Scientist: The target is a TRASH domain-containing protein from Desulfuromonadales: MRFLQFLLLFWVFYALVKLLRGSTKRRSPKPEPEKTEAGEEMIQDPQCGTYVPRSLAVELVTDGRTYHFCSEKCRDAFRDSH

The starting antibody Fv, numbered sequentially along each chain, is: VH: QVQLQHSGGGLEQPGGSLRISCAASGFSVSKSNMSWVRQAPGKGLQWVSTILAGGGNTHYADSVRGRFTVSRDTSKNMVYLQMNSLRVEDTALYYCVKIGLKLDFWGQGTLVTVSS VL: DIQMTQSPATLSVSPGETVTLSCRASQSVIDFLAWYRHKAGQAPMILVSGGTTRASGAPARFSGSGYGTEFTLTITSLQSEDFAVYYCLQHIGGRGTFGQGTKVEVK

This is the structural model for those sequences.
């Protein structure tokens, strides 16, 4: 509890700053889903965050779920890190 | 078995620099998505940065981009956060985290204080 | 730029009650959503990963559900250690966003 006491004192110092800061975190969703000129859906690689056309995506099915990747390297990194 | 040990915290002045580090054991940092997460006094948890498994691509929260650099040393199994141009709002308890869909592990945290 | 909104902000309940906490993402995070219990002076404890998978070591009274943008954490039969702050985290693409937290406190 001694460490907690020091943390609480530290947190009191910043409590006023937090209360005075307005959090105006507003995000509009993307105006429209991005598609190729042929109308193909862009899908997100969950490892690197890059969007790729579904026809070019590398697929992995694991634990009853399907994931799509921009490359085999991302799929392999996903498999290693998950 | 899995451990994340922090070092390098301390007191700095605004505009200063500090490097904090995290030693991993029981798993490979190069095969993991490793993140830094912080909690400022009286605030919730905030993601700071990630270094990704494999090629080591990096991502940063907007509030730290351009000032902080995440890196790793694969041979020592270490993750680092270099913090430059420190601001008072960077004052927080910093955690090193292994993040994944099935498992995550958190270090104990290291305190970084930025004040005049 | 993914925003995570937790509700409610504070929940006053008695031990033994069942509660449900909500987390909403501004865009799909697929199943890259984790729930944490955070007690002051300790590192956060993971409860649920992948939106629905109870983490190893998490008590069986915790269960998660959801996919895409809407997620819930259910705690059946609250114990004394469950009075804490709860966070959701999205981490799709290696970019994290925490919700603002839900404080669960004793009534």
């Amino acid at each position: 509890m001694r460490f907690l006491q020091f943390l609480l004192l530290f947190w009191v110092f910043y409590a006023l700053v937090k209360l005075l800061r307005g959090s105006t975190k507003r995000r509009s969703p993307k105006p429209e889903p991005e598609k190729t000129e042929a109308g193909e859906e862009m899908i997100q690689d969950p490892q690197c965050g890059t969007y790729v056309p579904r026809s070019l995506a590398v697929e992995l099915v694991t634990d009853g779920r399907t994931y799509h990747f921009c490359s085999e390297k991302c799929r392999d990194a996903f498999r290693d890190s998950h | 078995q899995v451990q994340l040990q922090h070092s390098g915290g301390g007191l700095e002045q605004p505009g200063g620099s500090l490097r904090i580090s995290c030693a991993a054991s029981g798993f490979s940092v190069s095969k993991s998505n490793m993140s830094w997460v912080r909690q400022a006094p009286g605030k919730g948890l905030q993601w700071v940065s990630t270094i990704l498994a494999g090629g080591g691509n990096t991502h940063y929260a907007d509030s730290v981009r351009g000032r902080f650099t995440v890196s790793r040393d694969t041979s020592k199994n270490m993750v680092y956060l270099q913090m430059n141009s420190l601001r008072v709002e960077d004052t927080a308890l910093y955690y090193c985290v292994k993040i994944g869909l099935k498992l995550d592990f958190w270090g104990q945290g290291t305190l970084v204080t930025v004040s005049s | 730029d993914i925003q995570m909104t937790q509700s409610p902000a504070t929940l006053s309940v008695s031990p033994g009650e069942t509660v449900t906490l909500s987390c909403r993402a501004s865009q799909s995070v697929i199943d890259f959503l984790a729930w944490y219990r955070h007690k002051a002076g300790q590192a956060p404890m993971i409860l649920v990963s992948g939106g629905t998978t109870r983490a190893s070591g998490a008590p069986a009274r915790f269960s998660g559900s959801g996919y895409g943008t809407e997620f819930t954490l259910t705690i059946t039969s609250l114990q004394s250690e469950d009075f804490a702050v709860y966070y959701c985290l999205q981490h799709i693409g290696g970019r994290g966003t925490f919700g603002q937290g839900t404080k669960v406190e004793v009534k």

Colleague: All structures and binding changes here come from a model's predictions for each variant, not from measurements.

Scientist: Does heavy-chain A53L + light-chain D31N reduce the predicted hold on the target?

Colleague: The alanine grazes target Q47, A77 and S81, while the aspartate rests against target R65 and Y67, making a salt bridge and a hydrogen bond respectively. Yes, the predicted hold is greatly reduced. Leucine packs against target A77 and S81, asparagine keeps the hydrogen bond without the salt bridge, and heavy-chain K31 leaves target D80. Either crowding or the lost charge could be responsible.

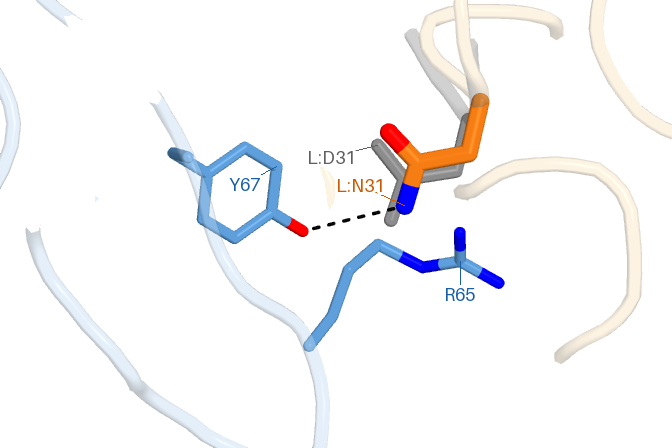
Light-chain D31N beside target R65 and Y67, with the old side chain gray, the new one orange and target residues blue. In every panel, a dashed line is a polar contact in that particular model; the discussion ignores those that don't recur across predictions.

Scientist: Would heavy-chain G100Y be expected to bind better or worse than the baseline?

Colleague: This CDR-H3 glycine just reaches target S81 and H82. The prediction is much worse. Tyrosine lies against both, but light-chain F32 loses target H82, suggesting that the ring disturbs neighboring packing.

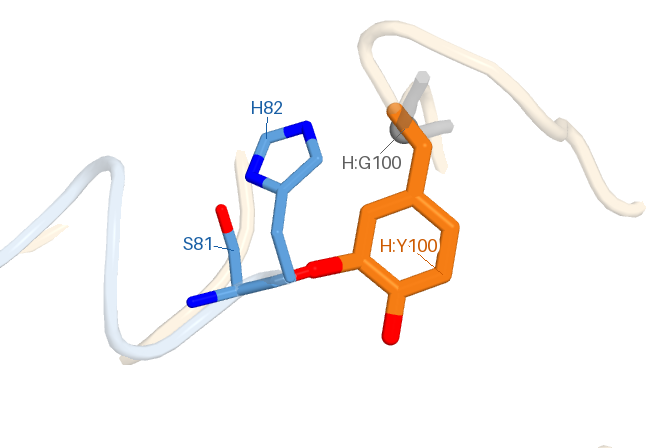
Heavy-chain G100Y with target S81 and H82.

Scientist: In which direction does heavy-chain L101F push predicted binding?

Colleague: The leucine sits against target F78 and H82. Predicted binding stays about level. Phenylalanine meets target Y67 and H82 instead, and light-chain F32 loses its contact with that histidine. The hydrophobic packing seems rearranged without net gain, so the baseline stands.

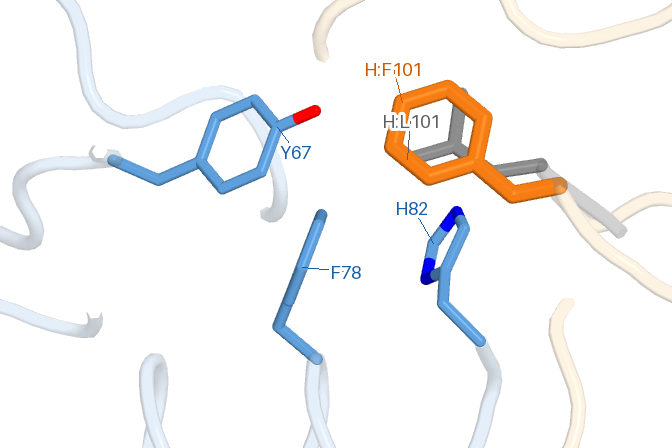
Heavy-chain L101F among target Y67, F78 and H82.

Scientist: Could heavy-chain N33S+K102L give a tighter modelled hold?

Colleague: The asparagine hydrogen-bonds to target Q47 and S81, and the lysine forms a salt bridge with target D63. No, the modelled hold is far looser, with no reliable placement of the binder. Both polar attachments may matter, but this design cannot separate them.

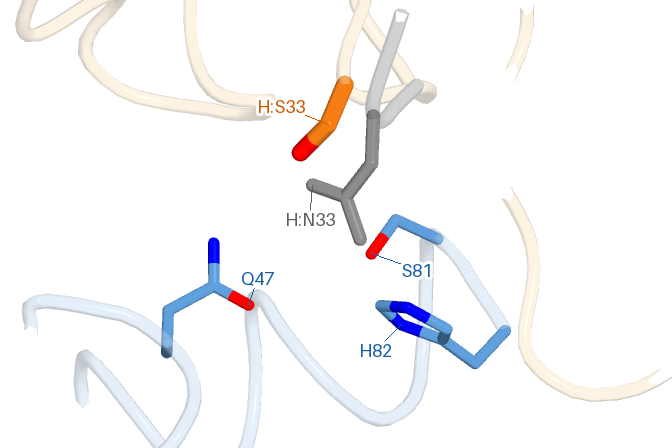
Heavy-chain N33S near target Q47, S81 and H82.

Scientist: Would heavy-chain H59F + light-chain F32D help or hurt the computed interaction?

Colleague: The histidine brushes target C48, while light-chain F32 nestles among target P46, Y67, F78 and H82. The pair hurts the computed interaction badly, leaving the pose uncertain. Putting a carboxylate in that largely aromatic patch is a plausible cause, though the heavy-chain substitution may contribute.

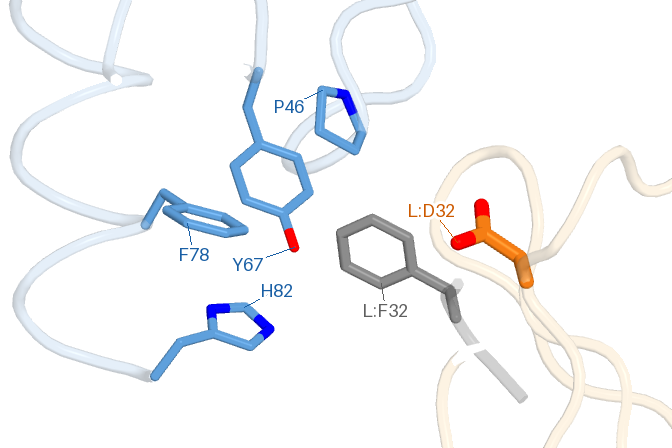
Light-chain F32D overlaid on the baseline pose, with target P46, Y67, F78 and H82.

Scientist: Does heavy-chain K102H + light-chain I92L weaken the predicted hold?

Colleague: The lysine pairs with target D63, and the isoleucine contacts target Q44 and P46. Yes, the predicted hold weakens. Leucine keeps both contacts, but histidine offers a hydrogen bond in place of the salt bridge, and light-chain F32 loses target H82. The missing charge pair may explain it, although neither substitution appears alone.

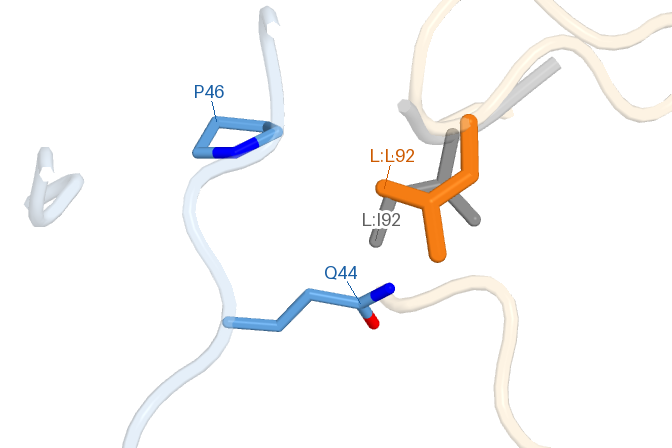
Light-chain I92L beside target Q44 and P46.

Scientist: Is heavy-chain N33I predicted to bind better or worse than the baseline?

Colleague: This replaces only the asparagine that bonds to target Q47 and S81. Predicted binding is far worse, and no dependable pose emerges. Isoleucine's side chain cannot hydrogen-bond, which probably leaves those polar partners unsatisfied.

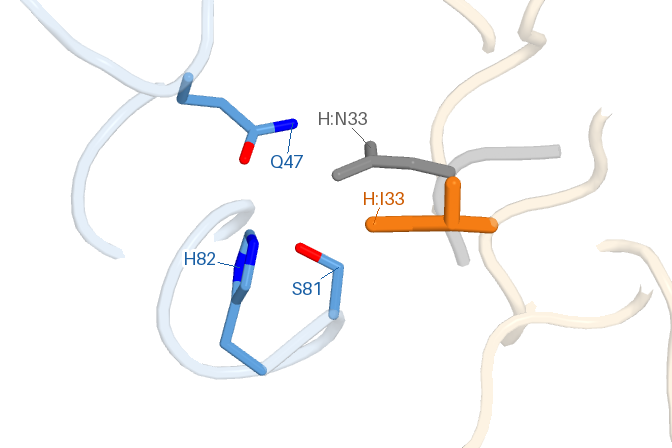
Heavy-chain N33I overlaid on the baseline pose, with target Q47, S81 and H82.

Scientist: Which way does light-chain I30Q push computed binding?

Colleague: The isoleucine, in CDR-L1, only skims target Y67. Computed binding goes upward, and this design becomes the baseline. Glutamine hydrogen-bonds to the backbone of target Q44, so its amide appears to turn a marginal position into a useful attachment.

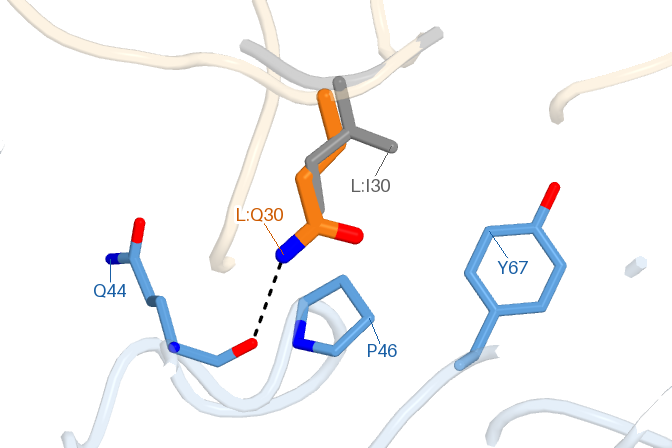
Light-chain I30Q with target Q44, P46 and Y67.

Scientist: Could heavy-chain G54W + light-chain S28I tighten the predicted hold?

Colleague: The glycine, in CDR-H2, has no consistent target contact, and the serine grazes target Q44. No, the predicted hold stays similar, so neither is kept. Tryptophan covers target A77 and D80 and hydrogen-bonds to the latter. Isoleucine remains peripheral, and light-chain Q27 loses its hydrogen bond to target Y51, perhaps cancelling a gain.

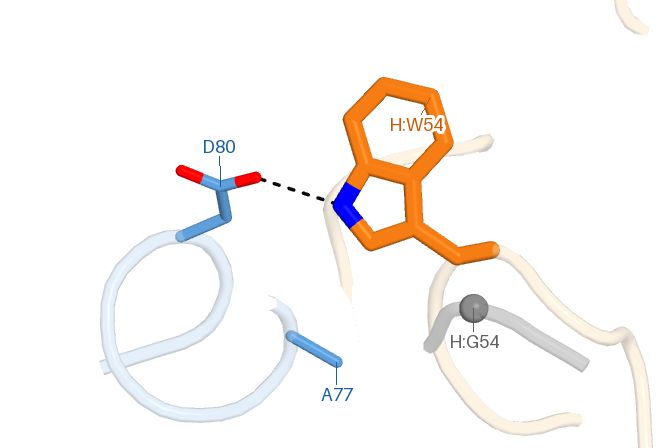
Heavy-chain G54W beside target A77 and D80.

Scientist: Would heavy-chain G54W + light-chain G96S help or hurt the modelled interaction?

Colleague: Neither glycine steadily engages the target. The pair helps in the model, and both substitutions join the baseline. Tryptophan again packs against target A77 and D80 with its hydrogen bond, while serine makes no lasting contact. The broad indole is a plausible source of the gain, but serine could help indirectly by shaping CDR-L3.

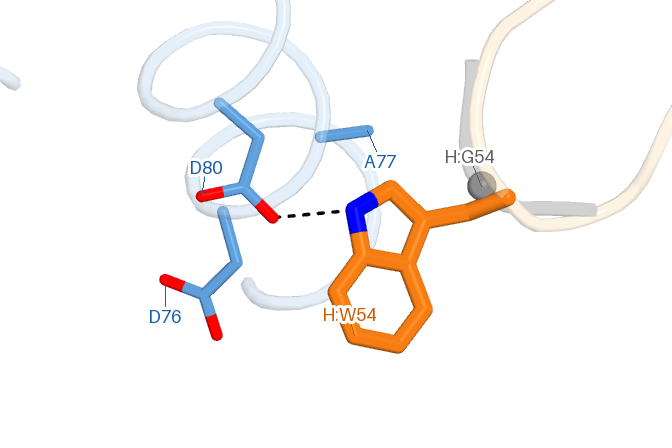
Heavy-chain G54W with target D76, A77 and D80.

Scientist: Does heavy-chain S30R+K98R reduce the predicted hold?

Colleague: The serine has no regular target partner, and the lysine just reaches target S81. No, the predicted hold becomes firmer, and both are carried forward. Neither arginine steadily touches the target, yet heavy-chain K31 now packs against target D80, and heavy-chain L103 against target S81 and H82. That suggests the loops settle differently, through either substitution or both.

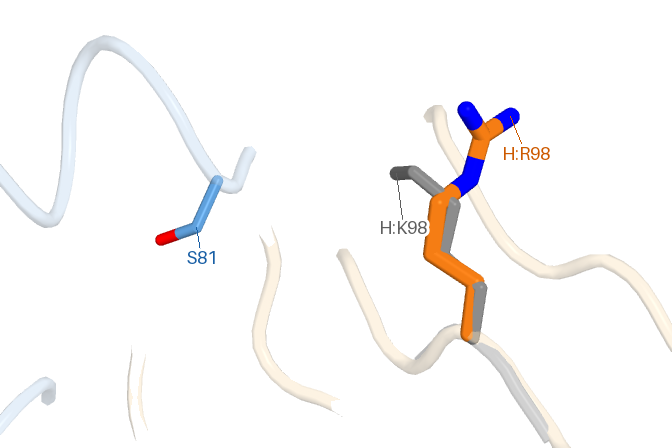
Heavy-chain K98R near target S81.

Scientist: Would heavy-chain N33L be expected to bind better or worse than this baseline?

Colleague: The asparagine still bonds to target Q47 and S81. Expected binding is much worse, with no trustworthy pose. Leucine is similar in shape but lacks the amide, so filling the space seems insufficient here.

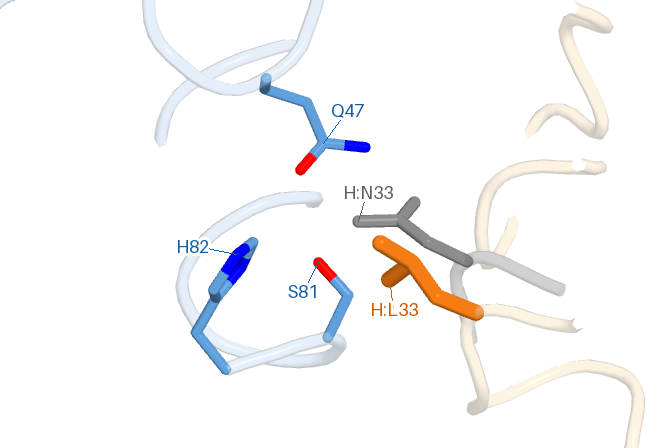
Heavy-chain N33L overlaid on the baseline pose, with target Q47, S81 and H82.

Scientist: In which direction does heavy-chain L103R + light-chain I92D move predicted binding?

Colleague: The leucine lies against target S81 and H82, and the isoleucine against target Q44 and P46. Predicted binding moves sharply downward, and the binder cannot be placed with confidence. Both substitutions put charges at packing sites, where shedding water is probably costly, though their shares are unknown.

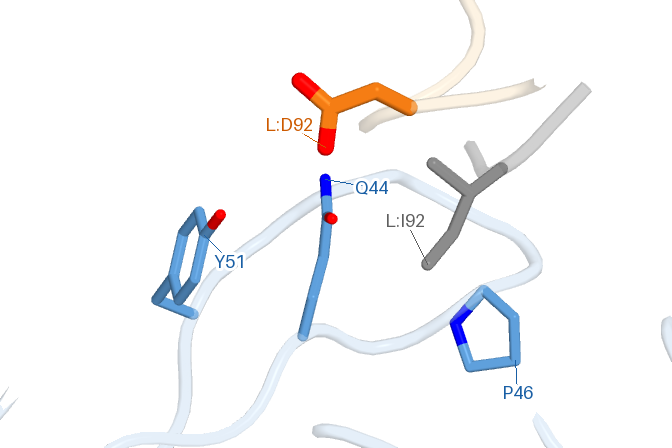
Light-chain I92D overlaid on the baseline pose, with target Q44, P46 and Y51.

Scientist: Could heavy-chain S32G + light-chain G94P give a tighter computed hold?

Colleague: The serine lightly touches target S81, and light-chain G94 brushes target Q47 and C48. No, the computed hold is similar, and the baseline stays. Heavy-chain G32 remains marginal, while proline packs against target C48. Heavy-chain R98 and K102 gain hydrogen bonds to the target backbone at D80 and H82 respectively, but heavy-chain L103 loses target S81. The contacts do not clearly explain the lack of gain.

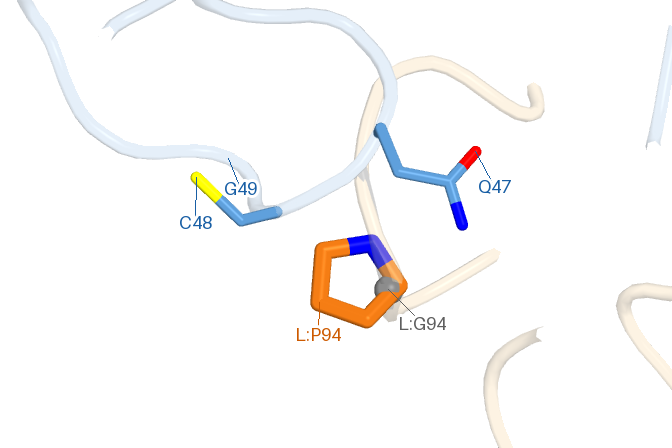
Light-chain G94P beside target Q47, C48 and G49.

Scientist: Would heavy-chain L52S help or hurt the predicted interaction?

Colleague: This leucine only grazes target Q47 and C48. Replacing it is predicted to hurt greatly. Serine still skims target Q47, and heavy-chain W54 gains a bond to the backbone of target D80. However, heavy-chain K31 loses that aspartate, and heavy-chain N33 loses its bonds to target Q47 and S81. The leucine's bulk may keep the asparagine in position.

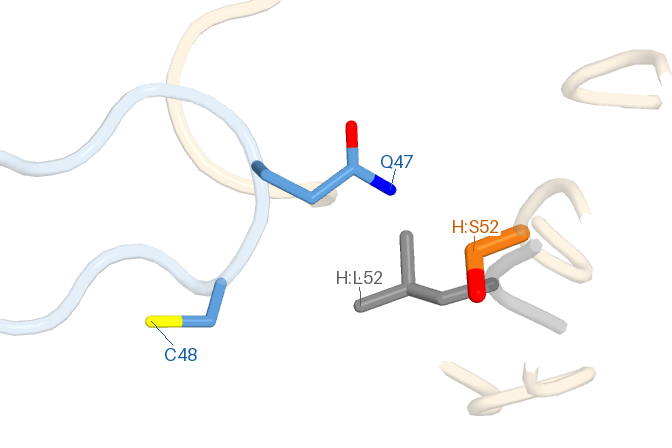
Heavy-chain L52S near target Q47 and C48.

Scientist: Does heavy-chain I99L + light-chain D31G loosen the modelled hold?

Colleague: The isoleucine brushes target S81, while the aspartate has its salt bridge to target R65 and hydrogen bond to target Y67. No, the modelled hold is essentially unaffected, and neither is adopted. Leucine stays marginal, and glycine gives up the aspartate's contacts. Unless leucine compensates, those contacts look dispensable, which casts suspicion on heavy-chain A53L in the first design.

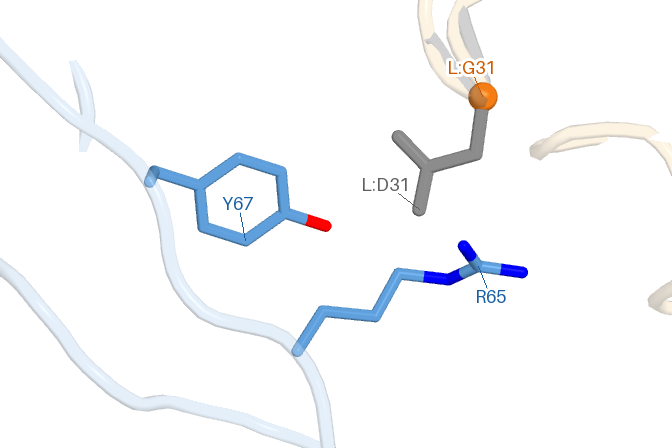
Light-chain D31G with target R65 and Y67.

Scientist: Is light-chain G50D predicted to bind better or worse than the baseline?

Colleague: This CDR-L2 glycine just reaches target R65. The prediction is far worse, with no reliable pose. Aspartate might seem a natural partner for arginine, but there may be no room for it, or the loop may need glycine's flexibility.

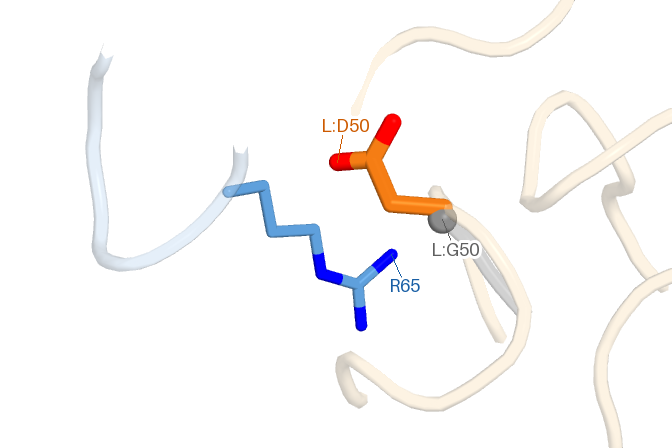
Light-chain G50D overlaid on the baseline pose, with target R65.

Scientist: Which design comes out best overall?

Colleague: The one carrying heavy-chain S30R+G54W+K98R and light-chain I30Q+G96S. It has a confidently modelled interface and is predicted to bind far better than the start: VH: QVQLQHSGGGLEQPGGSLRISCAASGFSVRKSNMSWVRQAPGKGLQWVSTILAWGGNTHYADSVRGRFTVSRDTSKNMVYLQMNSLRVEDTALYYCVRIGLKLDFWGQGTLVTVSS VL: DIQMTQSPATLSVSPGETVTLSCRASQSVQDFLAWYRHKAGQAPMILVSGGTTRASGAPARFSGSGYGTEFTLTITSLQSEDFAVYYCLQHIGGRSTFGQGTKVEVK

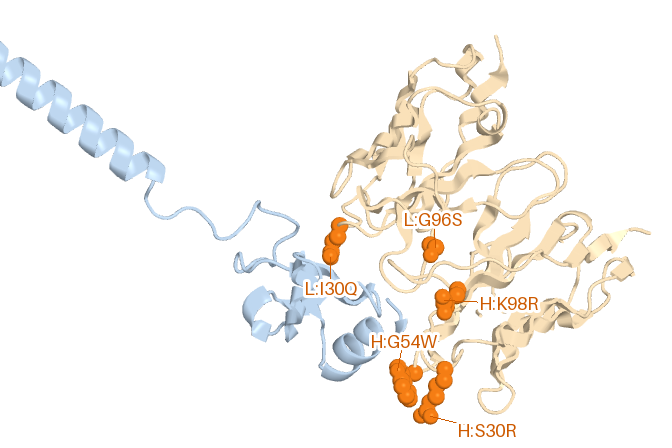
The whole final complex, with the target pale blue, the binder pale orange and side chains that differ from the start as orange spheres.

Scientist: What does this target want from a binder?

Colleague: The predictions most clearly favor an amide at heavy-chain N33 for target Q47 and S81, apparently supported by heavy-chain L52. They also favor light-chain Q30 for the backbone of target Q44, and the backbone of light-chain G93 bonds to target P46.

With less certainty, since the evidence comes from paired substitutions, they favor a positive charge at heavy-chain K102 for target D63, a large aromatic at heavy-chain W54 over target A77 and D80, and the ring of light-chain F32 among target P46, Y67 and F78. Hydrophobic side chains seem to suit heavy-chain L101 and L103 near target H82, and light-chain I92 near target P46. Heavy-chain R30 and R98 help as a pair, seemingly indirectly.

The predictions argue against hydrophobic replacements for heavy-chain N33, serine at heavy-chain L52, a bulky ring at heavy-chain G100, aspartate at light-chain G50 and, probably, charges at the hydrophobic packing positions.